Swapping side chains in a minibinder against beta-hydroxyacyl-ACP dehydratase

Our target was a bacterial beta-hydroxyacyl-ACP dehydratase: MMGIRSTEEMNKAPLAVEALLPHRGRMKLVDEVIEVDEEKAVTCSKVNEQWPFFDGNSVSALVLIELVAQTAGICNCWNGIREQGDKFVKKGWLVGVKHSRFFVDAIPLGARIITAIENQFKVENFREIAGTATIDSKLVGEVTLQLIQADSEEHDGDR

The starting design was an 87-residue minibinder: GRRSTVIVTVPLDEGEAPTVESDTDDADLIRFALNAVLLFRHNPSIFAFAPYTVDIEMNGRRVTIRLERDDDGDSVRVTFTFERLDD

The predicted pose of the binder on its target:
């Protein structure tokens, strides 16, 4: 897969996934950011033995919810940094998983998952995000998330 | 369709183990519930914004997951309802 695409840093060290996600170790499930813009993100992930829910052969399809959430977080973080710079708070909350459909129960070791998300609604700090996951161009899951993005100046804001 | 319920009580102190109650002894449903709780613990804000509902369809089942803080506020009750959609 192609590496990270960023309109601002094509000729410098590209933004690593770790710059766009707080997740580390076994809980960092995104290996590459393939595309990201104001409304969309596409990522690539390869199932390995360190993933949560790995049972010796495969991982539960429940992991697709987390993949969609991490991919949405990448999109929101990338946009937040571009719009607010250092004031952007890399913090958001998952407040809903509306309809999710899984066309598989489990995803095998070594599978390469392409996760794509698109923002559906943005109202103030609320986001509704539609996500899909594919393996070998076949749809394996659909997830719709609802998120709240933290305010940019959280220590001045009221909760 | 038949309906099964699994309830996982998740302490907010991550040093304490969750507890499970169910009206079923179906190991696959109980394992599904425990795996989902591990997913939600990765996203601890889900517990902070309780009550919270997750709806999942897979393999002819509707899975409804309700997260609620207990009365003392030191744990989250996670209720899984599994319903067969069609035979």
């Amino acid at each position: 897969m192609m590496g990270i695409r960023s309109t601002e840093e094509m000729n410098k060290a590209p933004l690593a996934v770790e710059a766009l996600l707080p997740h580390r170790g076994r809980m960092k499930l995104v290996d590459e950011v393939i595309e990201v813009d104001e409304e969309k993100a596409v990522t690539c992930s390869k199932v390995n033995e360190q993933w949560p829910f790995f049972d010796g052969n495969s991982v539960s399809a429940l992991v697709l919810i987390e993949l969609v959430a991490q991919t949405a977080g990448i999109c929101n973080c990338w946009n937040g940094i571009r719009e607010q710079g250092d004031k952007f708070v890399k913090k958001g909350w998952l407040v809903g998983v509306k309809h999710s459909r899984f066309f598989v129960d489990a995803i095998p070791l070594g599978a390469r998952i392409i996760t794509a998300i698109e923002n559906q609604f943005k109202v103030e700090n609320f986001r509704e995000i539609a996500g899909t996951a594919t393996i070998d161009s076949k749809l394996v899951g659909e997830v719709t998330l609802q998120l709240i993005q933290a305010d940019s100046e959280e220590h001045d804001g009221d909760r | 369709g038949r309906r099964s319920t699994v309830i996982v009580t998740v302490p907010l102190d991550e040093g304490e183990a969750p507890t499970v109650e169910s009206d079923t002894d179906d190991a696959d449903l109980i394992r599904f519930a425990l795996n989902a709780v591990l997913l939600f613990r990765h996203n601890p804000s889900i517990f902070a914004f309780a009550p919270y509902t997750v709806d999942i369809e897979m393999n002819g089942r509707r899975v409804t997951i309700r997260l609620e803080r207990d009365d003392d506020g030191d744990s989250v009750r996670v209720t899984f309802t599994f319903e067969r959609l069609d035979d």

Every structure and every effect on binding described here came from computational prediction, and none was measured.

Variant 1. We began with two swaps, N43F and Y52W. The binder's Asn43, in a loop, had hydrogen-bonded to the target's Glu66, while Tyr52, in the binder's third strand, had lain against the target's Leu94, Val95 and Gly96. The binder with both swaps was predicted to be a comparable hit to the starting design, which remained the current lead. Phe43 gave up the hydrogen bond but touched the target's Met27, Pro52 and Glu66, and Trp52 covered the same stretch as the tyrosine. Added nonpolar contact may have offset the lost bond.

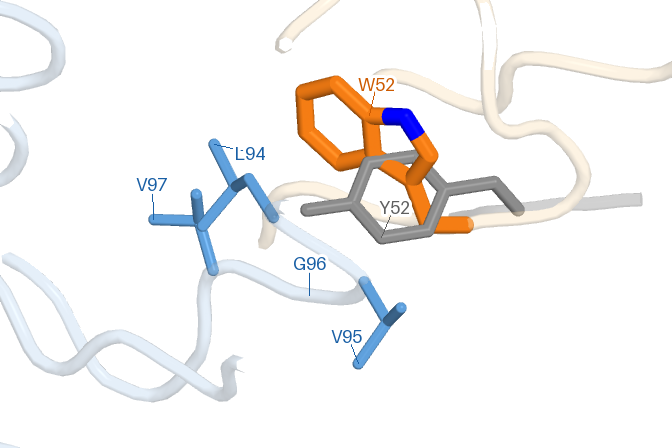
The Y52W swap beside the target's Leu94, Val95, Gly96 and Val97, with the old side chain gray, the new one orange and target residues blue. Dashes in these pictures mark polar contacts in a single prediction; the text counts only contacts that most of the models share.

Variant 2. Next came L39F, in the binder's first helix, where Leu39 had rested against the target's Phe53 and Glu66. The modelled association with the target was on par with that of the current lead, and the swap was dropped. The ring kept both neighbors and also reached the target's Val63. There seemed to be room for it, but no benefit from the extra contact.

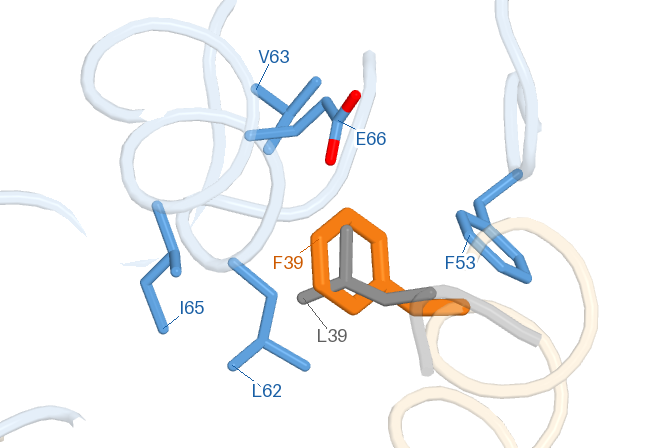
L39F with the target's Phe53, Leu62, Val63, Ile65 and Glu66.

Variant 3. The swap I56F fell in the binder's third strand, where Ile56 had sat against the target's Phe102. This variant was predicted to be a far weaker binder than the current lead and was discarded. It could not be placed reliably on the target, so we had no new contacts to read. Possibly the rigid ring was too large for the space beside Phe102 and disturbed the pairing of binder and target strands.

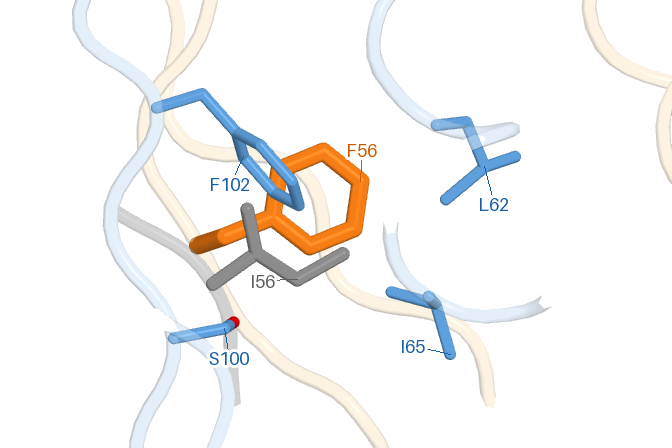
I56F with the target's Leu62, Ile65, Ser100 and Phe102.

Variant 4. With N43H we returned to the binder's loop asparagine and its hydrogen bond to the target's Glu66. Following this swap, the complex was computed to be far more stable, and the variant became the current lead. His43 kept the bond and also leaned on the target's Leu94, while the binder's Ala36 came into contact with the target's Leu62. Histidine probably suited this spot because it could donate a hydrogen bond to the carboxylate while offering a flat face to the leucine. Phenylalanine had offered a ring with no donor.

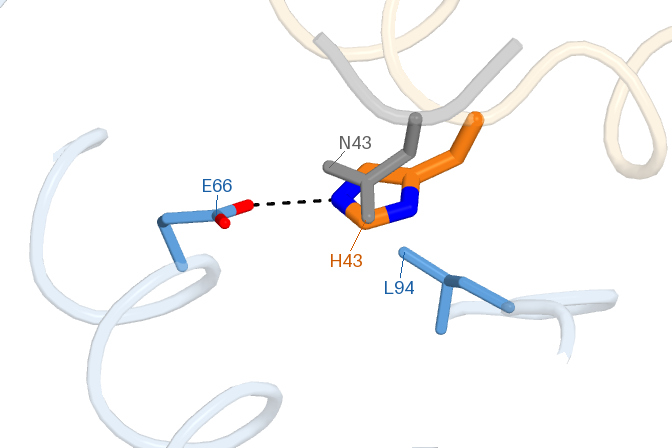
N43H with the target's Glu66 and Leu94.

Variant 5. Here H43E was combined with I46A. The binder's His43 had engaged the target's Glu66 and Leu94, and Ile46, in the second helix, had also touched Leu94. In the prediction, this binder underperformed the current lead by a wide margin, and neither swap was kept. Glu43 put a negative charge next to Glu66, and Ala46 only grazed Leu94. Charge repulsion and lost hydrophobic contact were both plausible causes, and this variant could not separate them.

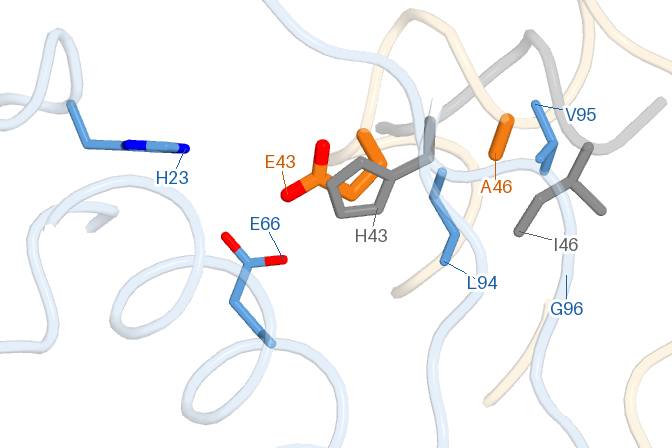
H43E and I46A with the target's His23, Glu66, Leu94, Val95 and Gly96.

Variant 6. The swaps I56V and M58L both lay in the binder's third strand. Ile56 had contacted the target's Ser100 and Phe102, and Met58 had also met Phe102. The variant was expected to bind about as well as the current lead, which stayed in place. Both new side chains still reached Phe102, although Val56 lost Ser100 and the binder shifted on the target. Similar aliphatic groups apparently covered that ring adequately.

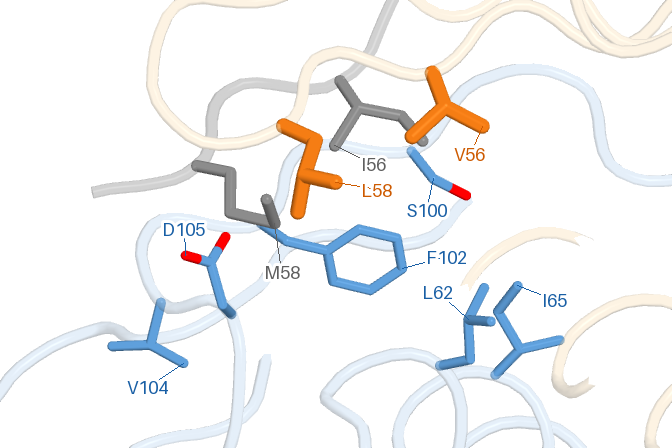
I56V and M58L with the target's Leu62, Ile65, Ser100, Phe102, Val104 and Asp105.

Variant 7. In the binder's second helix, S45G replaced a serine that had touched the target's Trp93. The binder with this swap was a stronger predicted hit and took over as the current lead. Gly45 itself only brushed the target's Trp93, Leu94 and Val95, but the neighboring Ile46 gained a backbone hydrogen bond to Leu94. Glycine's flexibility may have let the chain settle against the target's strand, though the contacts alone did not establish the cause.

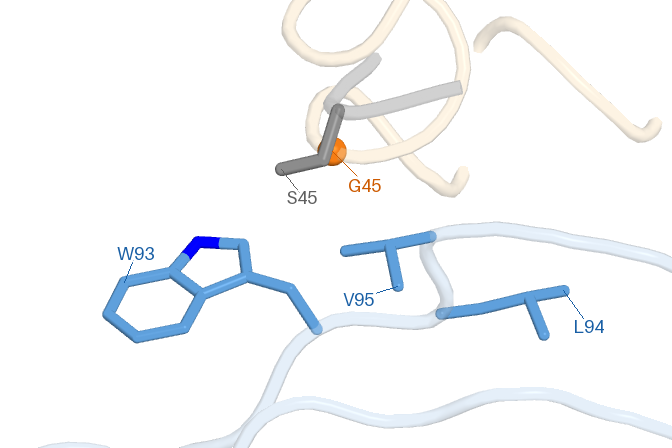
S45G with the target's Trp93, Leu94 and Val95.

Variant 8. This one paired N35D with F49S. The binder's Asn35, in the first helix, had lain against the target's Phe53, and Phe49, in the second, against the target's Val95. The computed association was favored over that of the current lead, so both swaps were carried forward. Asp35 stayed against Phe53, Ser49 hydrogen-bonded to the backbone of Val95, and the binder's Ile46 lost its contact with that valine. A hydroxyl can satisfy an exposed backbone group, but neither swap could be credited alone.

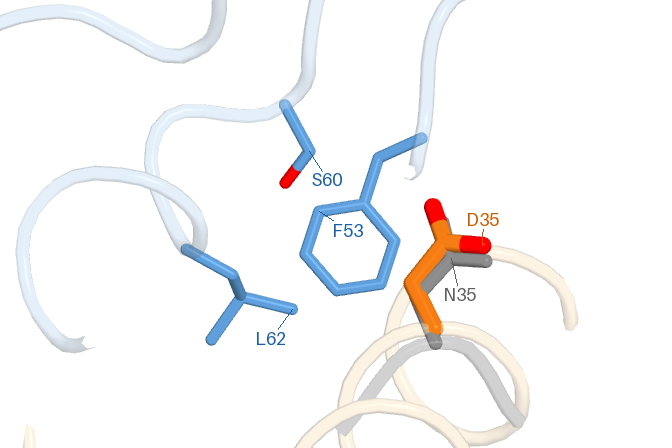
N35D with the target's Phe53, Ser60 and Leu62.

Variant 9. The swap I56G removed the binder side chain that had rested on the target's Phe102. This variant was predicted to be a far weaker binder than the current lead and was set aside. Gly56 made only glancing contact with the target's Ser100, and the binder's Met58 lost the target's Asp105. Glycine likely left a hole and loosened the strand. Together with the phenylalanine and valine results, this suggested a need for a medium-sized, branched side chain.

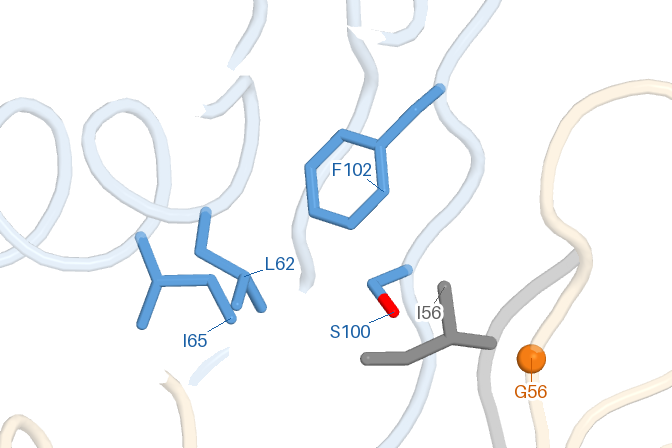
I56G with the target's Leu62, Ile65, Ser100 and Phe102.

Variant 10. In the loop after that strand came N59P. The binder's Asn59 had touched and hydrogen-bonded to the target's Asp105. Following the swap, the modelled complex was more stable, and this became the current lead. Pro59 lay against the target's Phe103 and Val104, while the binder's Leu39 gained contact with the target's Phe53, and Glu57 with the target's Arg101. Nonpolar contact and a stiffer turn probably outweighed the lost hydrogen bond.

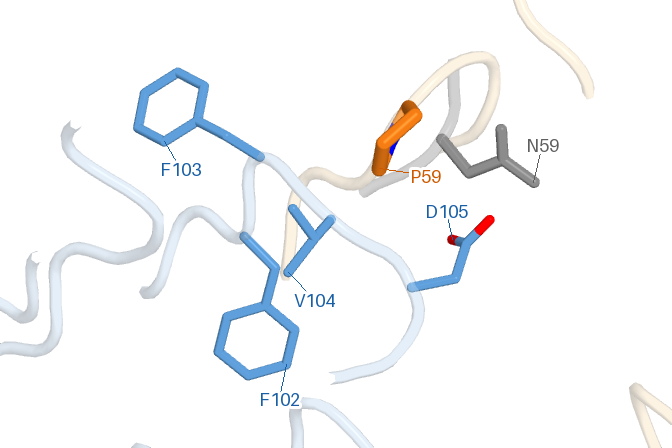
N59P with the target's Phe102, Phe103, Val104 and Asp105.

Variant 11. Back in the binder's first helix, F32I replaced a ring that had rested on the target's Leu62. This binder was predicted to underperform the current lead, and Phe32 stayed. Ile32 hardly reached Leu62, the binder's Ala36 lost that leucine too, and the binder's Met58 came away from the target's Phe102 and Asp105. The shorter side chain seemed unable to bridge the gap, with effects that spread across the interface.

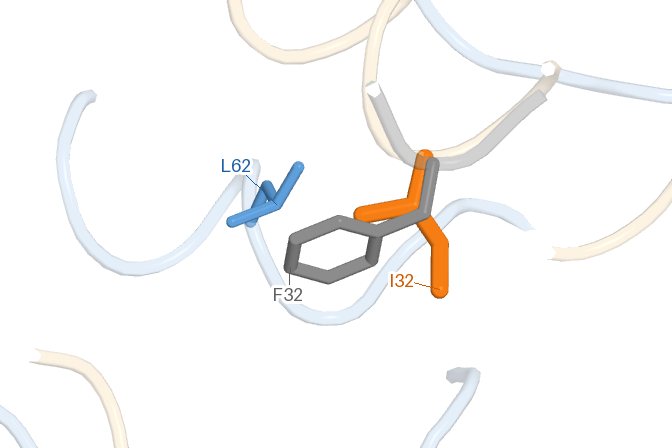
F32I with the target's Leu62.

Variant 12. The swap S49F restored the original residue where the binder's Ser49 had hydrogen-bonded to the backbone of the target's Val95. The variant was expected to bind about as well as the current lead, and the serine was retained. Phe49 touched the target's Val95 and Ile148, while the binder's Leu39 lost the target's Phe53. Polar and nonpolar contacts appeared interchangeable here, which cautioned against crediting the serine for the gain in variant 8.

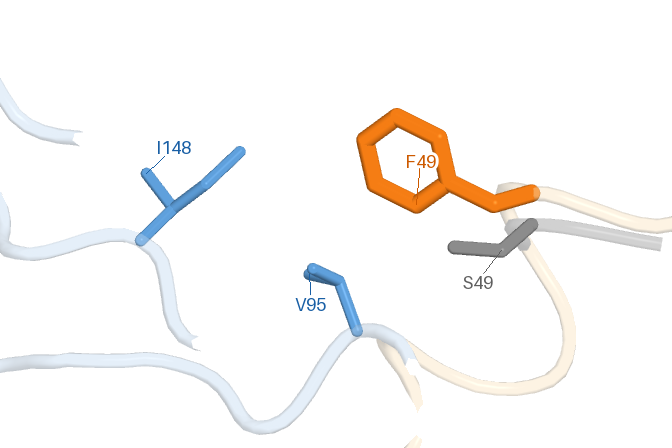
S49F with the target's Val95 and Ile148.

Variant 13. Here L39F was joined by D55Q. The binder's Leu39 had been sitting against the target's Phe53 and Ile65, and Asp55, in the third strand, had shared a backbone hydrogen bond with the target's Ser100. The binder with both was a weaker predicted hit than the current lead and went no further. Gln55 preserved the backbone bond, and Phe39 added the target's Glu66 and Leu94 to its neighbors. Nothing in these contacts showed which swap was responsible.

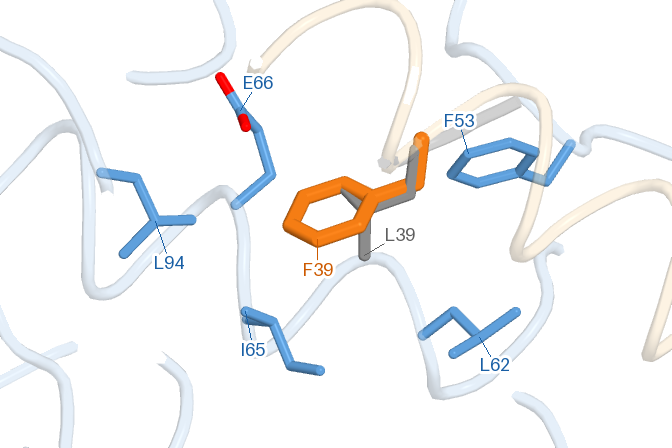
L39F with the target's Phe53, Leu62, Ile65, Glu66 and Leu94.

Variant 14. The swap L39F was then made alone, again replacing the binder leucine that touched the target's Phe53 and Ile65. The computed association was disfavored relative to the current lead, so Leu39 stayed. The ring made the same contacts as in variant 13, and this swap was evidently enough to cause a decline. It had been neutral in the starting design, but it now touched Glu66 and Leu94, both partners of the binder's His43, and may have crowded that arrangement.

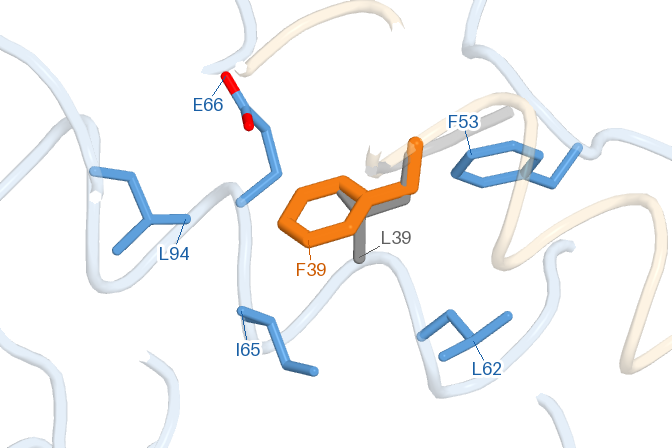
L39F alone, with the target's Phe53, Leu62, Ile65, Glu66 and Leu94.

Variant 15. The swap G45I put a branched side chain where the binder's Gly45 had skimmed the target's Leu94 and Val95. In predicted binding, this variant was much the same as the current lead, and the glycine was kept. Ile45 leaned on the target's Trp93, but the binder's Ile46 lost its backbone bond to Leu94, and Leu39 lost the target's Phe53. Hydrophobic contact with the tryptophan may have compensated in a way that the small, polar serine could not.

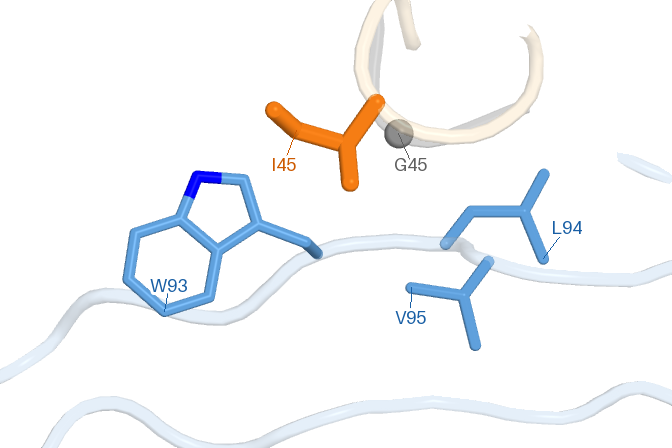
G45I with the target's Trp93, Leu94 and Val95.

The best design overall was variant 10, carrying N35D, N43H, S45G, F49S and N59P. Its interface was modelled with confidence, and it was predicted to bind far better than the starting design.

Its sequence was: GRRSTVIVTVPLDEGEAPTVESDTDDADLIRFALDAVLLFRHHPGIFASAPYTVDIEMPGRRVTIRLERDDDGDSVRVTFTFERLDD

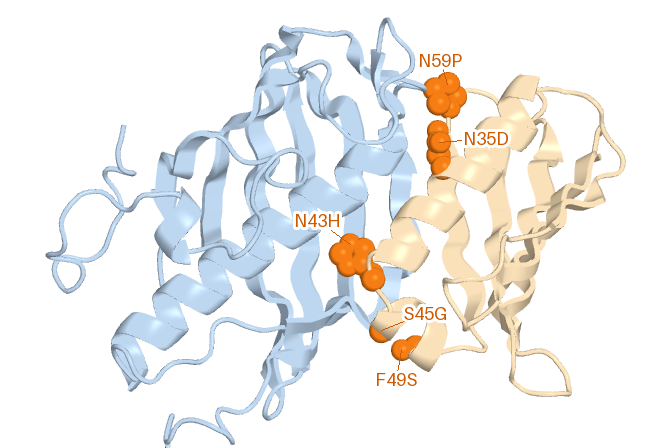
The whole final complex, with the target pale blue, the binder pale orange and side chains that differ from the start shown as orange spheres.

So what did this target want? The predictions favored a binder strand paired through its backbone with the target's Ser100 and Phe102. Along it, they favored a medium, branched side chain at binder position 56, an aliphatic one at 58 and proline just beyond, at 59. The binder's Glu57 and Arg61 formed salt bridges with the target's Arg101 and Asp105, though neither was varied.

Elsewhere on the binder, the predictions favored phenylalanine at 32 against the target's Leu62, leucine at 39 against Phe53 and Ile65, and above all histidine at 43, combining a hydrogen bond to Glu66 with contact to Leu94. Positions 45 and 49 were more permissive, taking glycine or isoleucine and serine or phenylalanine, respectively. The predictions argued against glycine or phenylalanine at 56, isoleucine at 32, phenylalanine at 39 in the improved interface, and an acid at 43 combined with a trimmed side chain at 46.